# Reading an antibody interface on a Mucorales phosphatase

Target, a phosphatase from Mucorales: MPTEDTKLPLESDLYQTLECGADGKPGGILITSFGQQVWPHIWLGGYKALESHSFLKKNNITHILTLGHFKHTYEPDQFVHKIIRITDNPEANIIQYFPETVEFISHAVDKNENILVHCLAGVSRSPTVVTAYLMATQKLRYKEALAKIRQSRPFVNPNPGFIRQLKLFQDMDYTFDPQHSAYLEYKKQHPIDAGHVGHSEYE

Starting antibody Fv: VH: EVKLVESGGGLVKLGGSLKLSCAASGFTFDDSEMSWVRQTPEKRLELVAAIIEIEPGTYYPDTVKGLFTISRDNAKNTLYLQMSRLKSEDTALYYCTRADLAILVLRAPDYWGQGTSVTVSS VL: DIVLTQSTSSLSASLGDRVTITCRASQDINKFLSWYQQRPDGTVKLLIYYASSLQSGVPSRFSGSGSGTDYSLTITNLEQEDIATYFCQQGPLGQPITFGGGTKLEIK

Predicted structure:
């Protein structure tokens, strides 16, 4: 059982489901940039999860994996922090980072330490990386891995290019080799920024 | 209370330039995606520019890339759209919009200004 | 780009009626669909996001539903202030936002 019945976060602003009552009274706000636990030791979220000291402390986060480039800072020595500079763009090359990100997540999980994996909104970039981790470690097809994440965070939605790259990762037997024939064939059919970090422009 | 007030619209000749402003209050740009959305005379709504502070970046559709420039002045809490080499197709009502990055998953502008009208004449 | 089609461009109804406005996407947008009200004076207000979530301050007589490619906005107990044009909008991350063509609602 990958998920135990863990307690809900103590602060309501970390986990909100926006449902207005039938009478039209104000409901909560759906805060997708906060974080939820999606797997043992793994929290998935957006930039609000990164900024919330109470969230990080209450969940004993010791490792942070950031997908993107953000202006906000915290004390650099409080966390084991890895940053992958990539944009949420179907043409962004995310598969090249999967060996690195799977290893980083595994490093925390195998030591029974807690990791936050986040991007801006926690919808596309960070779910892609966690999906790849589950695929590689649990030998799941991408749809199965994504479905497990959606049990806790139902609005995750990797962009179409990232979905194609998750499938490619599956077809490459959960590895990345830039000389693999499947990868070379993918590059012929789809624009992809081989070897580049994403650029700073929105998109 | 979030408030967005656009200004700077008007009549401009083909090939001319115009700079739109959006005065914002009730929030800071740090946690927002700011955008310009235009409504054409045919009543179609189109995104023409967007900017994000937290993960710095801008977006333009191909139709205006290289012609329009979105910018912000965080000290004045003001958003700008510099428009150049204007065409008749750029005639529209231009709205300033905001989306809260805490709920950015939707890319849904939750506040809109009243709009400022731009008319490009021959 | 993702095309949103509102098949009905104009709709007439009586006060107190229930009306439904539809929006179809050219591909699965996984509930990343929002609804906007544009009043005759040009003011625009978010009503519904994530297909069915009601924005704060919007009356409960507005509701949204749908998944995949097919979405709808329902207004019950129609009131005079509901005279407006209603737009759907999608914006999955990694794609530019796009809007439907609008459905103009008039009261008989």
């Amino acid at each position: 059982m990958p998920t135990e019945d863990t307690k809900l976060p103590l602060e309501s602003d970390l986990y909100q489901t926006l449902e207005c009552g039938a009478d039209g009274k104000p409901g909560g706000i759906l805060i997708t940039s906060f974080g939820q636990q999606v797997w043992p030791h793994i929290w998935l979220g957006g930039y609000k999860a990164l900024e919330s000291h109470s969230f990080l402390k209450k969940n004993n986060i010791t490792h942070i994996l950031t997908l993107g480039h953000f202006k906000h800072t915290y004390e650099p020595d409080q966390f084991v922090h890895k940053i992958i500079r990539i944009t949420d763009n179907p043409e962004a090359n995310i598969i090249q980072y999967f060996p690195e990100t799977v290893e980083f997540i595994s490093h925390a999980v195998d030591k029974n330490e807690n990791i936050l994996v986040h991007c801006l909104a926690g919808v596309s970039r960070s779910p892609t990386v966690v999906t790849a981790y589950l695929m590689a470690t649990q030998k799941l097809r991408y749809k199965e891995a994504l479905a497990k994440i959606r049990q806790s965070r139902p609005f995750v939605n990797p962009n179409p290019g990232f979905i194609r790259q998750l499938k490619l990762f599956q077809d490459m037997d959960y590895t990345f080799d830039p000389q693999h024939s499947a990868y070379l064939e993918y590059k012929k059919q789809h624009p992809i920024d081989a070897g580049h970090v994403g650029h700073s422009e929105y998109e | 209370e979030v408030k967005l007030v656009e200004s700077g619209g008007g009549l401009v000749k083909l090939g001319g330039s115009l700079k739109l402003s959006c005065a914002a209050s009730g929030f800071t740009f740090d946690d927002s995606e700011m955008s310009w959305v235009r409504q054409t005379p045919e009543k179609r709504l189109e995104l023409v520019a967007a900017i994000i502070e937290i993960e710095p970046g801008t977006y333009y559709p191909d139709t205006v890339k290289g012609l329009f420039t979105i910018s912000r002045d965080n000290a004045k809490n003001t958003l700008y759209l510099q428009m150049s080499r204007l065409k008749s197709e750029d005639t529209a009502l231009y709205y300033c919009t905001r989306a809260d990055l805490a709920i950015l998953v939707l890319r849904a502008p939750d506040y809109w200004g009243q709009g400022t009208s731009v008319t490009v004449s021959s | 780009d993702i095309v949103l089609t509102q098949s009905t461009s104009s709709l007439s109804a009586s006060l107190g009626d229930r009306v439904t406005i539809t929006c179809r996407a050219s591909q699965d947008i996984n509930k990343f669909l929002s609804w906007y009200q544009q009043r005759p004076d040009g003011t625009v207000k978010l009503l519904i996001y994530y297909a069915s979530s009601l924005q704060s301050g919007v009356p409960s007589r507005f509701s949204g539903s749908g998944s995949g490619t097919d979405y709808s906005l329902t207004i019950t107990n129609l009131e005079q202030e509901d005279i407006a044009t209603y737009f759907c909008q999608q914006g999955p991350l990694g794609q530019p936002i796009t809007f439907g063509g609008g459905t103009k609602l008039e009261i008989k």

Heavy-chain residues carry the prefix H: and light-chain residues L:, while target residues have none. Numbering is sequential along each chain and follows no antibody scheme.

The site combined helical residues, including Y47, K48 and R125, with several loops. It offered positive charge at K48, K71 and R125, and nonpolar surface at L120, V123 and F155. In the starting design, H:D31, H:E53 and H:E55 formed salt bridges with K48, K71 and R125, respectively. H:I54 rested on Y47 and made a backbone hydrogen bond with K71, while CDR-H3 and the light chain covered the nonpolar surface.

Every structure and binding outcome here was predicted by computation, and none was measured. Each candidate was made from the running best and compared with it.

## 1. H:G57S and H:L101V

H:G57 in CDR-H2 only grazed S200, and H:L101 in CDR-H3 lay lightly against S33, Y47 and L120.

The pair was predicted to be tolerated, without a gain, so the starting design remained the running best. The serine found no steady partner. The shorter, branched valine packed against L120, but the H:D31 salt bridge to K48 disappeared, and these changes may have offset each other.

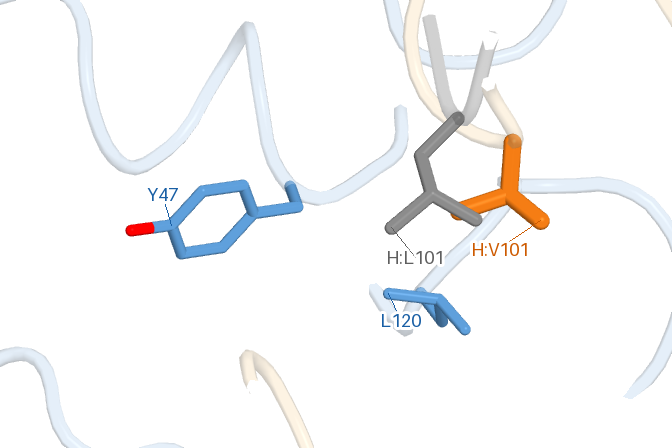
H:L101V is shown near Y47 and L120, with the old side chain in gray, the new one in orange and target residues in blue. The close-ups each come from a single predicted structure, whose polar contacts are dashed; some don't hold up in repeat predictions, and the text doesn't count them.

## 2. H:G57S and H:V105P

The serine mutation was now paired with a proline in CDR-H3. H:G57 had brushed S200, while H:V105 had packed against T32 and V123.

Predicted affinity increased, and both mutations entered the running best. In a shifted pose, H:P105 lay against F155 and H:S57 against H199. H:L101 settled onto L120, H:E55 reached G68 and L:N30 hydrogen-bonded to N157, although hydrogen bonds to Y47 and S33 were lost.

Proline restricts a loop's backbone, and its ring sits well on an aromatic face, so it plausibly suited F155. Since H:G57S had also appeared in the neutral first candidate, the proline was the likelier contributor, but it was not tested alone.

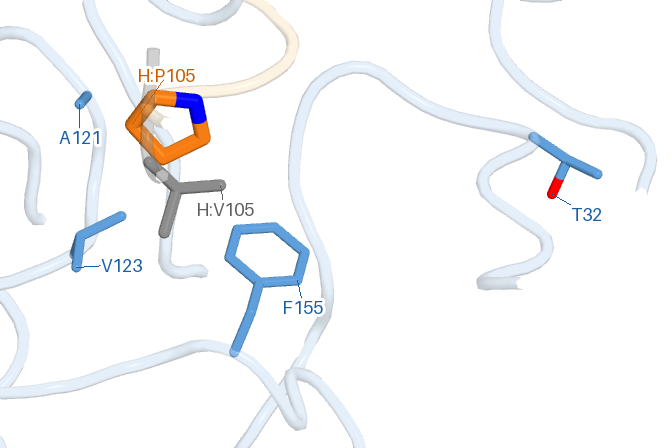
H:V105P is shown with T32, A121, V123 and F155.

## 3. H:D100Y, L:N30K, L:F32Y and L:S52G

In CDR-L1, L:N30 hydrogen-bonded to N157 and L:F32 packed against that same residue. H:D100 lay at the edge of K48, and L:S52 skimmed G27 and G28.

This candidate was predicted to bind worse and was set aside. None of the new residues held a steady contact, and as the pose moved, H:I54 and H:L101 both left L120. Losing the hold on N157 along with this nonpolar packing could explain the decline, though the mutations could not be judged separately.

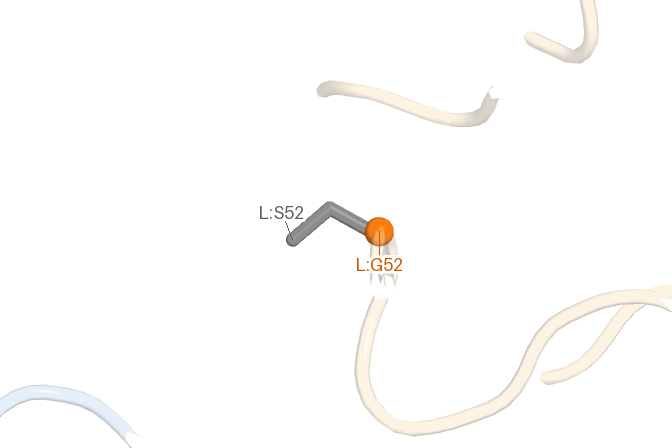
L:S52G is shown with the old binder overlaid on the new pose and no target residue near enough to draw.

## 4. H:L101E, H:L104W, L:N30Y and L:L54E

H:L101 packed against L120, and L:N30 supplied its hydrogen bond to N157. H:L104 had no stable partner, while L:L54 just reached E19 and C20.

Predicted affinity was lower, leaving the running best unchanged. H:W104 leaned on K48 and L:Y30 on P154 and F155, but H:E101 merely grazed K48 and L:E54 held nothing. The pose shifted, separating H:P105 from F155 and breaking the H:D31 salt bridge. Glutamate is a poor substitute for leucine on a greasy surface, and the new aromatic contacts apparently did not repay the losses.

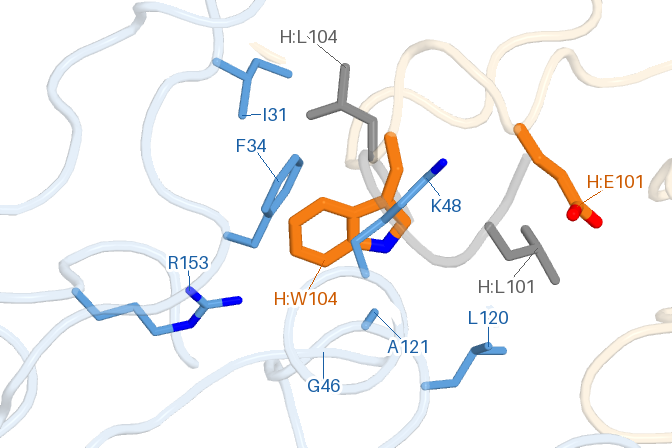
H:L104W and H:L101E are shown among target residues including F34, K48, L120 and A121.

## 5. H:D31E, H:S57N, L:F32P and L:Y50R

H:D31 paired with K48 while sitting near the like charge of E51, and H:S57 touched H199. On the light chain, L:F32 packed against N157 and L:Y50 against I29 and F155.

Together these were predicted to be severely damaging, and none was kept. H:E31 preserved both the salt bridge and the unfavorable neighbor, whereas the other new residues made no lasting contact. In the altered pose, H:E55 lost its packing on G68 and H69. Removing both aromatic rings from the light chain's contact surface seemed the most likely cause.

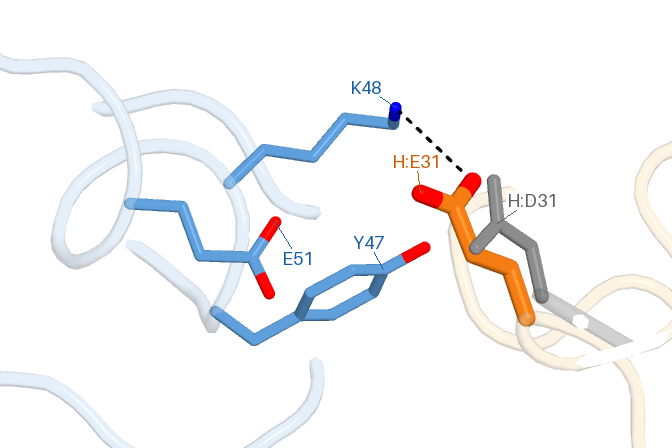
H:D31E is shown with Y47, K48 and E51, the old binder overlaid on the new pose.

## 6. H:E53D and L:L93Y

H:E53 both packed against K71 and formed a salt bridge with it. L:L93, in CDR-L3, made only glancing contact with N157.

Predicted affinity was essentially unchanged, and neither mutation was carried forward. The shorter aspartate kept the salt bridge but gave up the packing, while L:Y93 spread onto A121 and V123. A loss on one chain may have masked a gain on the other, or both changes may have mattered little.

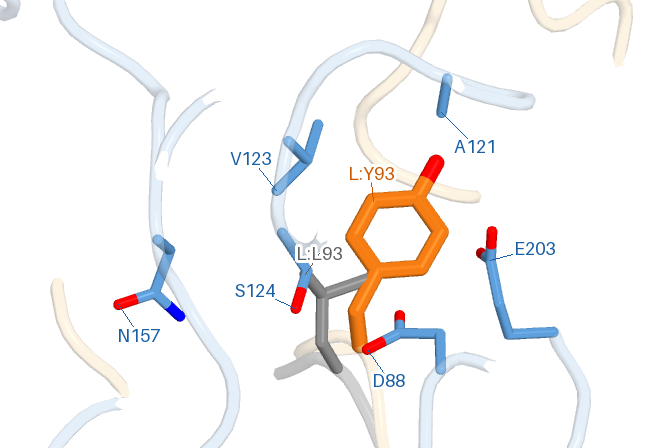
L:L93Y is shown with nearby target residues including D88, A121, V123 and N157.

## 7. H:I103L and L:S53N

H:I103 brushed L14 and T17, and L:S53 in CDR-L2 hydrogen-bonded to the backbone of I29.

The candidate was predicted to bind about as well as the running best, which stayed in place. H:L103 had no steady contact, but L:N53 retained the bond to I29, as another small hydrogen-bond donor might. The pose moved and L:N30 lost its bond to N157 at no evident net cost, suggesting that this bond was not essential.

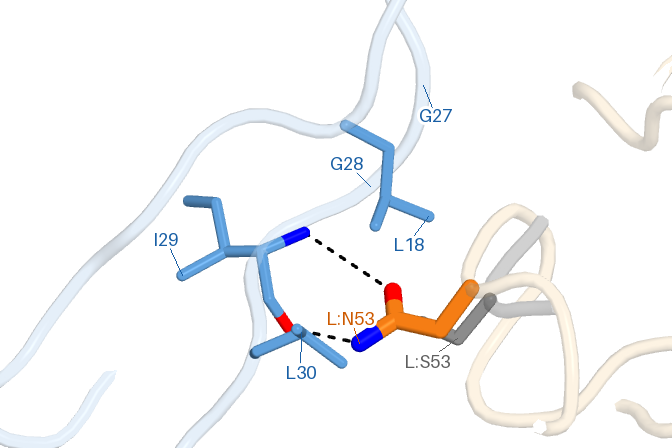
L:S53N is shown beside L18, G27, G28, I29 and L30.

## 8. H:P105R and L:S53E

These mutations placed charges where H:P105 lay against F155 and where L:S53 bonded to the I29 backbone.

Predicted affinity decreased, and the pair was dropped. H:R105 found no stable partner, and L:E53 only skimmed G27, G28 and I29. Unlike serine or asparagine, a charged glutamate side chain cannot donate a hydrogen bond, which may explain the lost link. H:I103 and H:L104 moved onto F155 in the shifted pose, but apparently could not make up for the changes.

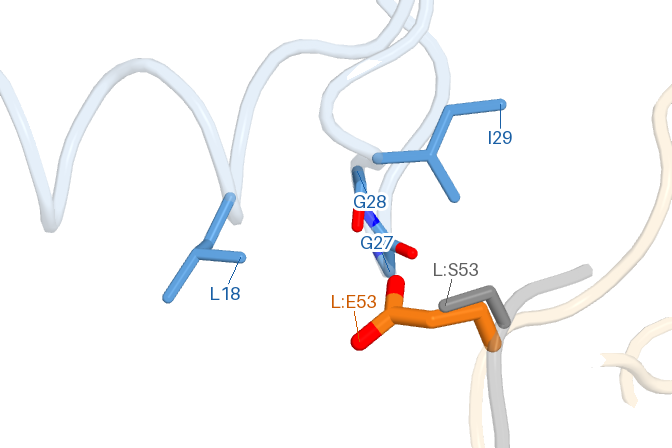
L:S53E is shown beside L18, G27, G28 and I29.

## 9. L:F32R and L:L93I

Both original residues lay near N157, with L:F32 packed against it and L:L93 only just in reach.

This candidate was predicted to bind much worse and was discarded. Yet L:R32 still packed on N157 and added a hydrogen bond to the F155 backbone, while L:I93 met D88. The pose shifted, and contacts with G68 and T17 were lost. These contacts did not readily explain so large a decline. One possibility was the cost of burying a charge beside nonpolar V123 and F155.

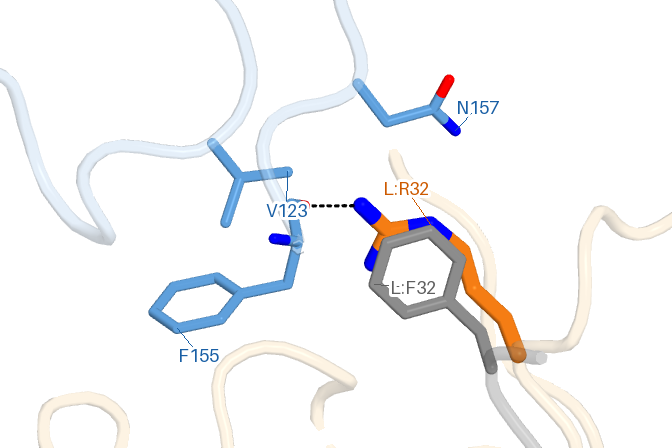
L:F32R is shown with V123, F155 and N157.

## 10. H:S57N, H:T58I, H:L104F and H:L106F

In CDR-H2, H:S57 packed against H199 and H:T58 grazed H199 and E201. In CDR-H3, neither H:L104 nor H:L106 had a steady target contact.

The combination was predicted to be advantageous and became the running best. H:F106 packed against I31 and F155, whereas H:N57 only brushed S200, and H:I58 and H:F104 had no firm partners. L:N30 gained packing on N157, while H:D31 lost its salt bridge to K48.

The larger ring at H:106 plausibly reached nonpolar surface that leucine had missed, although no candidate isolated it. The result also suggested that the K48 salt bridge was dispensable.

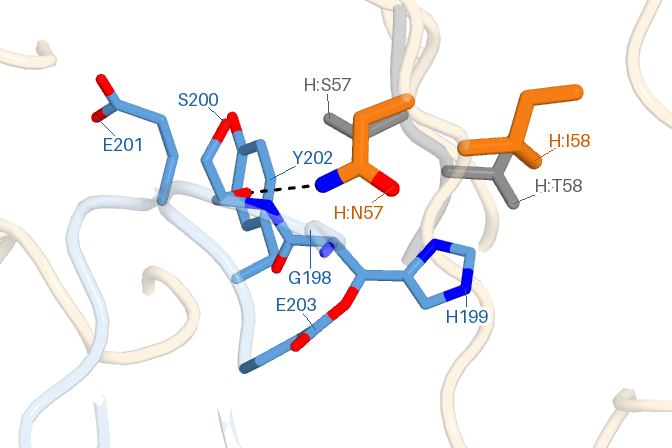
H:T58I and H:S57N are shown beside the target stretch from G198 to E203.

## 11. H:P56K, H:I58T, L:Y50M and L:P92K

H:P56 packed against K71, and L:Y50 lay on I29 and F155 while hydrogen-bonding to the P154 backbone. L:P92 brushed N157, and H:I58 had no regular contact.

Predicted affinity fell sharply, so the running best stood. No reliable pose emerged from which to read new contacts. Possible causes included placing a lysine beside K71, loosening loops by removing their prolines, and losing the tyrosine's ring and hydroxyl.

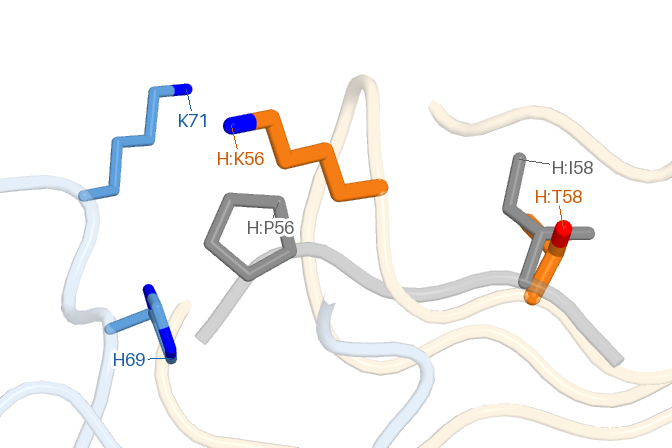
H:I58T and H:P56K are shown near H69 and K71, with the variant overlaid on the earlier design's pose.

## 12. L:F32V and L:Y49L

L:F32 now packed against V123, F155 and N157. The framework residue L:Y49 lightly touched Q16 and I29.

The pair was predicted to be damaging and was not retained. Neither smaller side chain kept a steady contact, and in the shifted pose L:N30 lost both its packing and its hydrogen bond with N157. Nonpolar character alone seemed insufficient here. L:F32 had the more substantial contacts, so the loss of its broad ring probably mattered more.

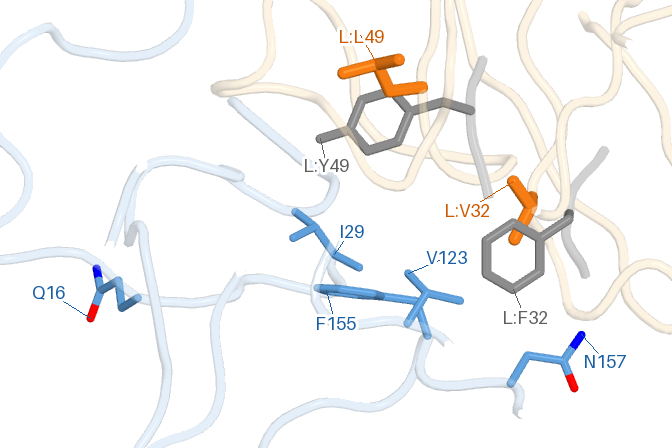
L:F32V and L:Y49L are shown with Q16, I29, V123, F155 and N157.

## 13. L:L93N

This single mutation put a polar amide in place of a leucine that, in the running best, packed against V123.

It was predicted to be tolerated but brought no improvement, and leucine stayed. L:N93 made only light contact with D88, A121, V123 and S124. The leucine's packing had evidently contributed little, or the weak new contacts made up for it.

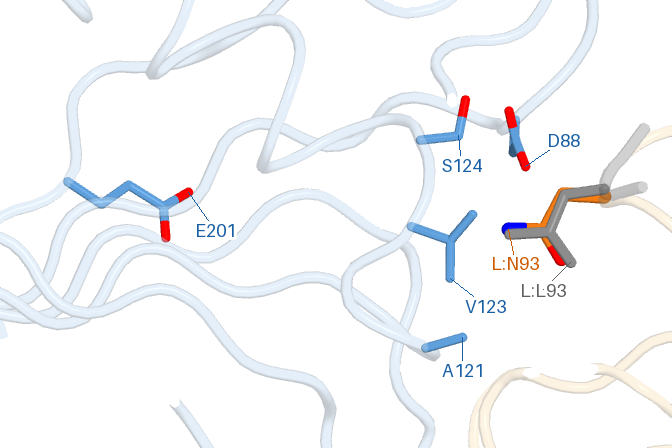
L:L93N is shown with D88, A121, V123, S124 and E201.

## 14. L:L93Y

The same leucine, resting on V123, was replaced by tyrosine, this time without an accompanying H:E53D.

Predicted affinity was higher, and the mutation joined the running best. With a shift in pose, L:Y93 packed across D88, A121 and V123. Because it was the only mutation, the gain could be assigned to it. Its ring probably covered surface that leucine and asparagine could not, with a hydroxyl suited to the polar rim. The neutral result of candidate 6 might have reflected either H:E53D or the earlier background.

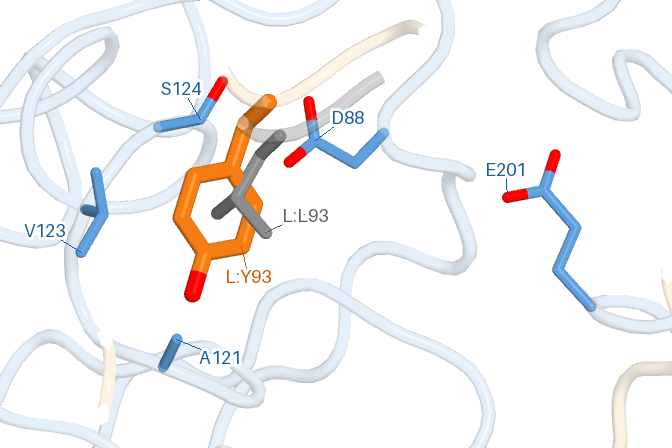
L:L93Y is shown with D88, A121, V123, S124 and E201.

## 15. H:I54T, H:R98H, H:F104L and L:G94V

H:I54 packed against Y47 and L120 and made a backbone hydrogen bond with K71. L:G94 lay close to D88, P90 and N159, while H:R98 and H:F104 had no steady target contacts.

The candidate was predicted to bind far worse and was rejected. Its pose was too uncertain to assign contacts. Threonine may have weakened the nonpolar packing of CDR-H2, valine may have crowded the space around the glycine, or H:R98H may have disturbed the base of CDR-H3.

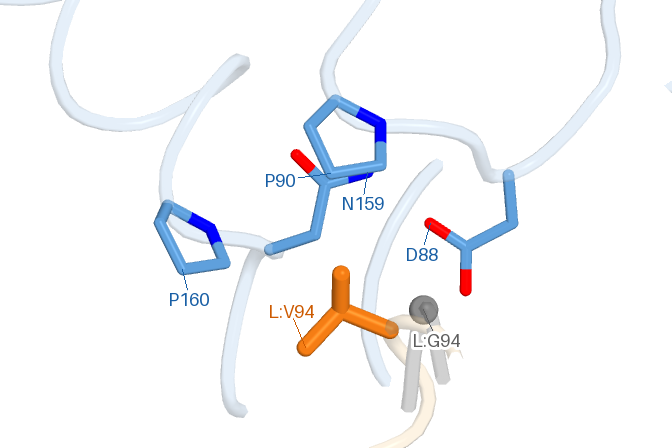
L:G94V is shown with D88, P90, N159 and P160.

## The resulting design and what the target favored

Candidate 14 was the best overall and was predicted to bind far better than the start, with a confidently modelled interface. It differed by H:G57N, H:T58I, H:L104F, H:V105P, H:L106F and L:L93Y.

Its sequence: VH: EVKLVESGGGLVKLGGSLKLSCAASGFTFDDSEMSWVRQTPEKRLELVAAIIEIEPNIYYPDTVKGLFTISRDNAKNTLYLQMSRLKSEDTALYYCTRADLAIFPFRAPDYWGQGTSVTVSS VL: DIVLTQSTSSLSASLGDRVTITCRASQDINKFLSWYQQRPDGTVKLLIYYASSLQSGVPSRFSGSGSGTDYSLTITNLEQEDIATYFCQQGPYGQPITFGGGTKLEIK

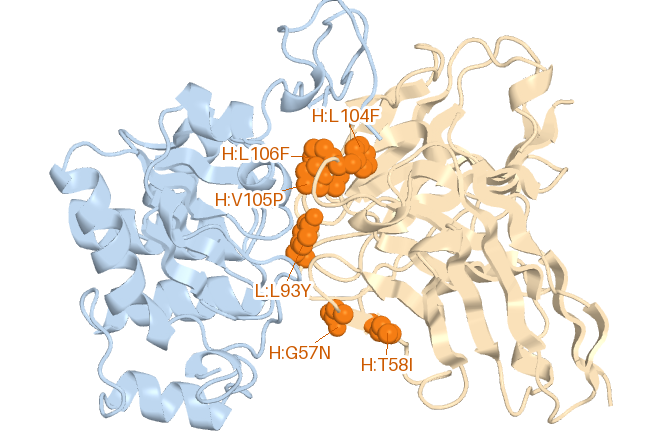
The final complex is shown with the target in pale blue, the binder in pale orange and side chains that differ from the start as orange spheres.

The predictions favored rings over the surface formed by I29, I31, A121, V123 and F155: proline at H:105, phenylalanine at H:106 and L:32, and tyrosine at L:50 and L:93. Only the tyrosine at L:93 had its benefit shown in isolation. Beside this patch, aliphatic side chains at H:52, H:54 and H:101 covered L120.

Polar contacts completed the favored interface. Acids at H:53 and H:55 paired with K71 and R125, and the serines at L:52 and L:53 bonded to the backbones of G27 and I29, with asparagine also tolerated at L:53. The salt bridge to K48 appeared optional.

The predictions argued against replacing L:F32 or L:Y50, against putting charges on the nonpolar patch, and against disturbing H:I54 or H:P56, although each warning came from candidates with several mutations. Above all, they favored extending nonpolar and aromatic coverage around V123 and F155 while keeping the CDR-H2 contacts intact.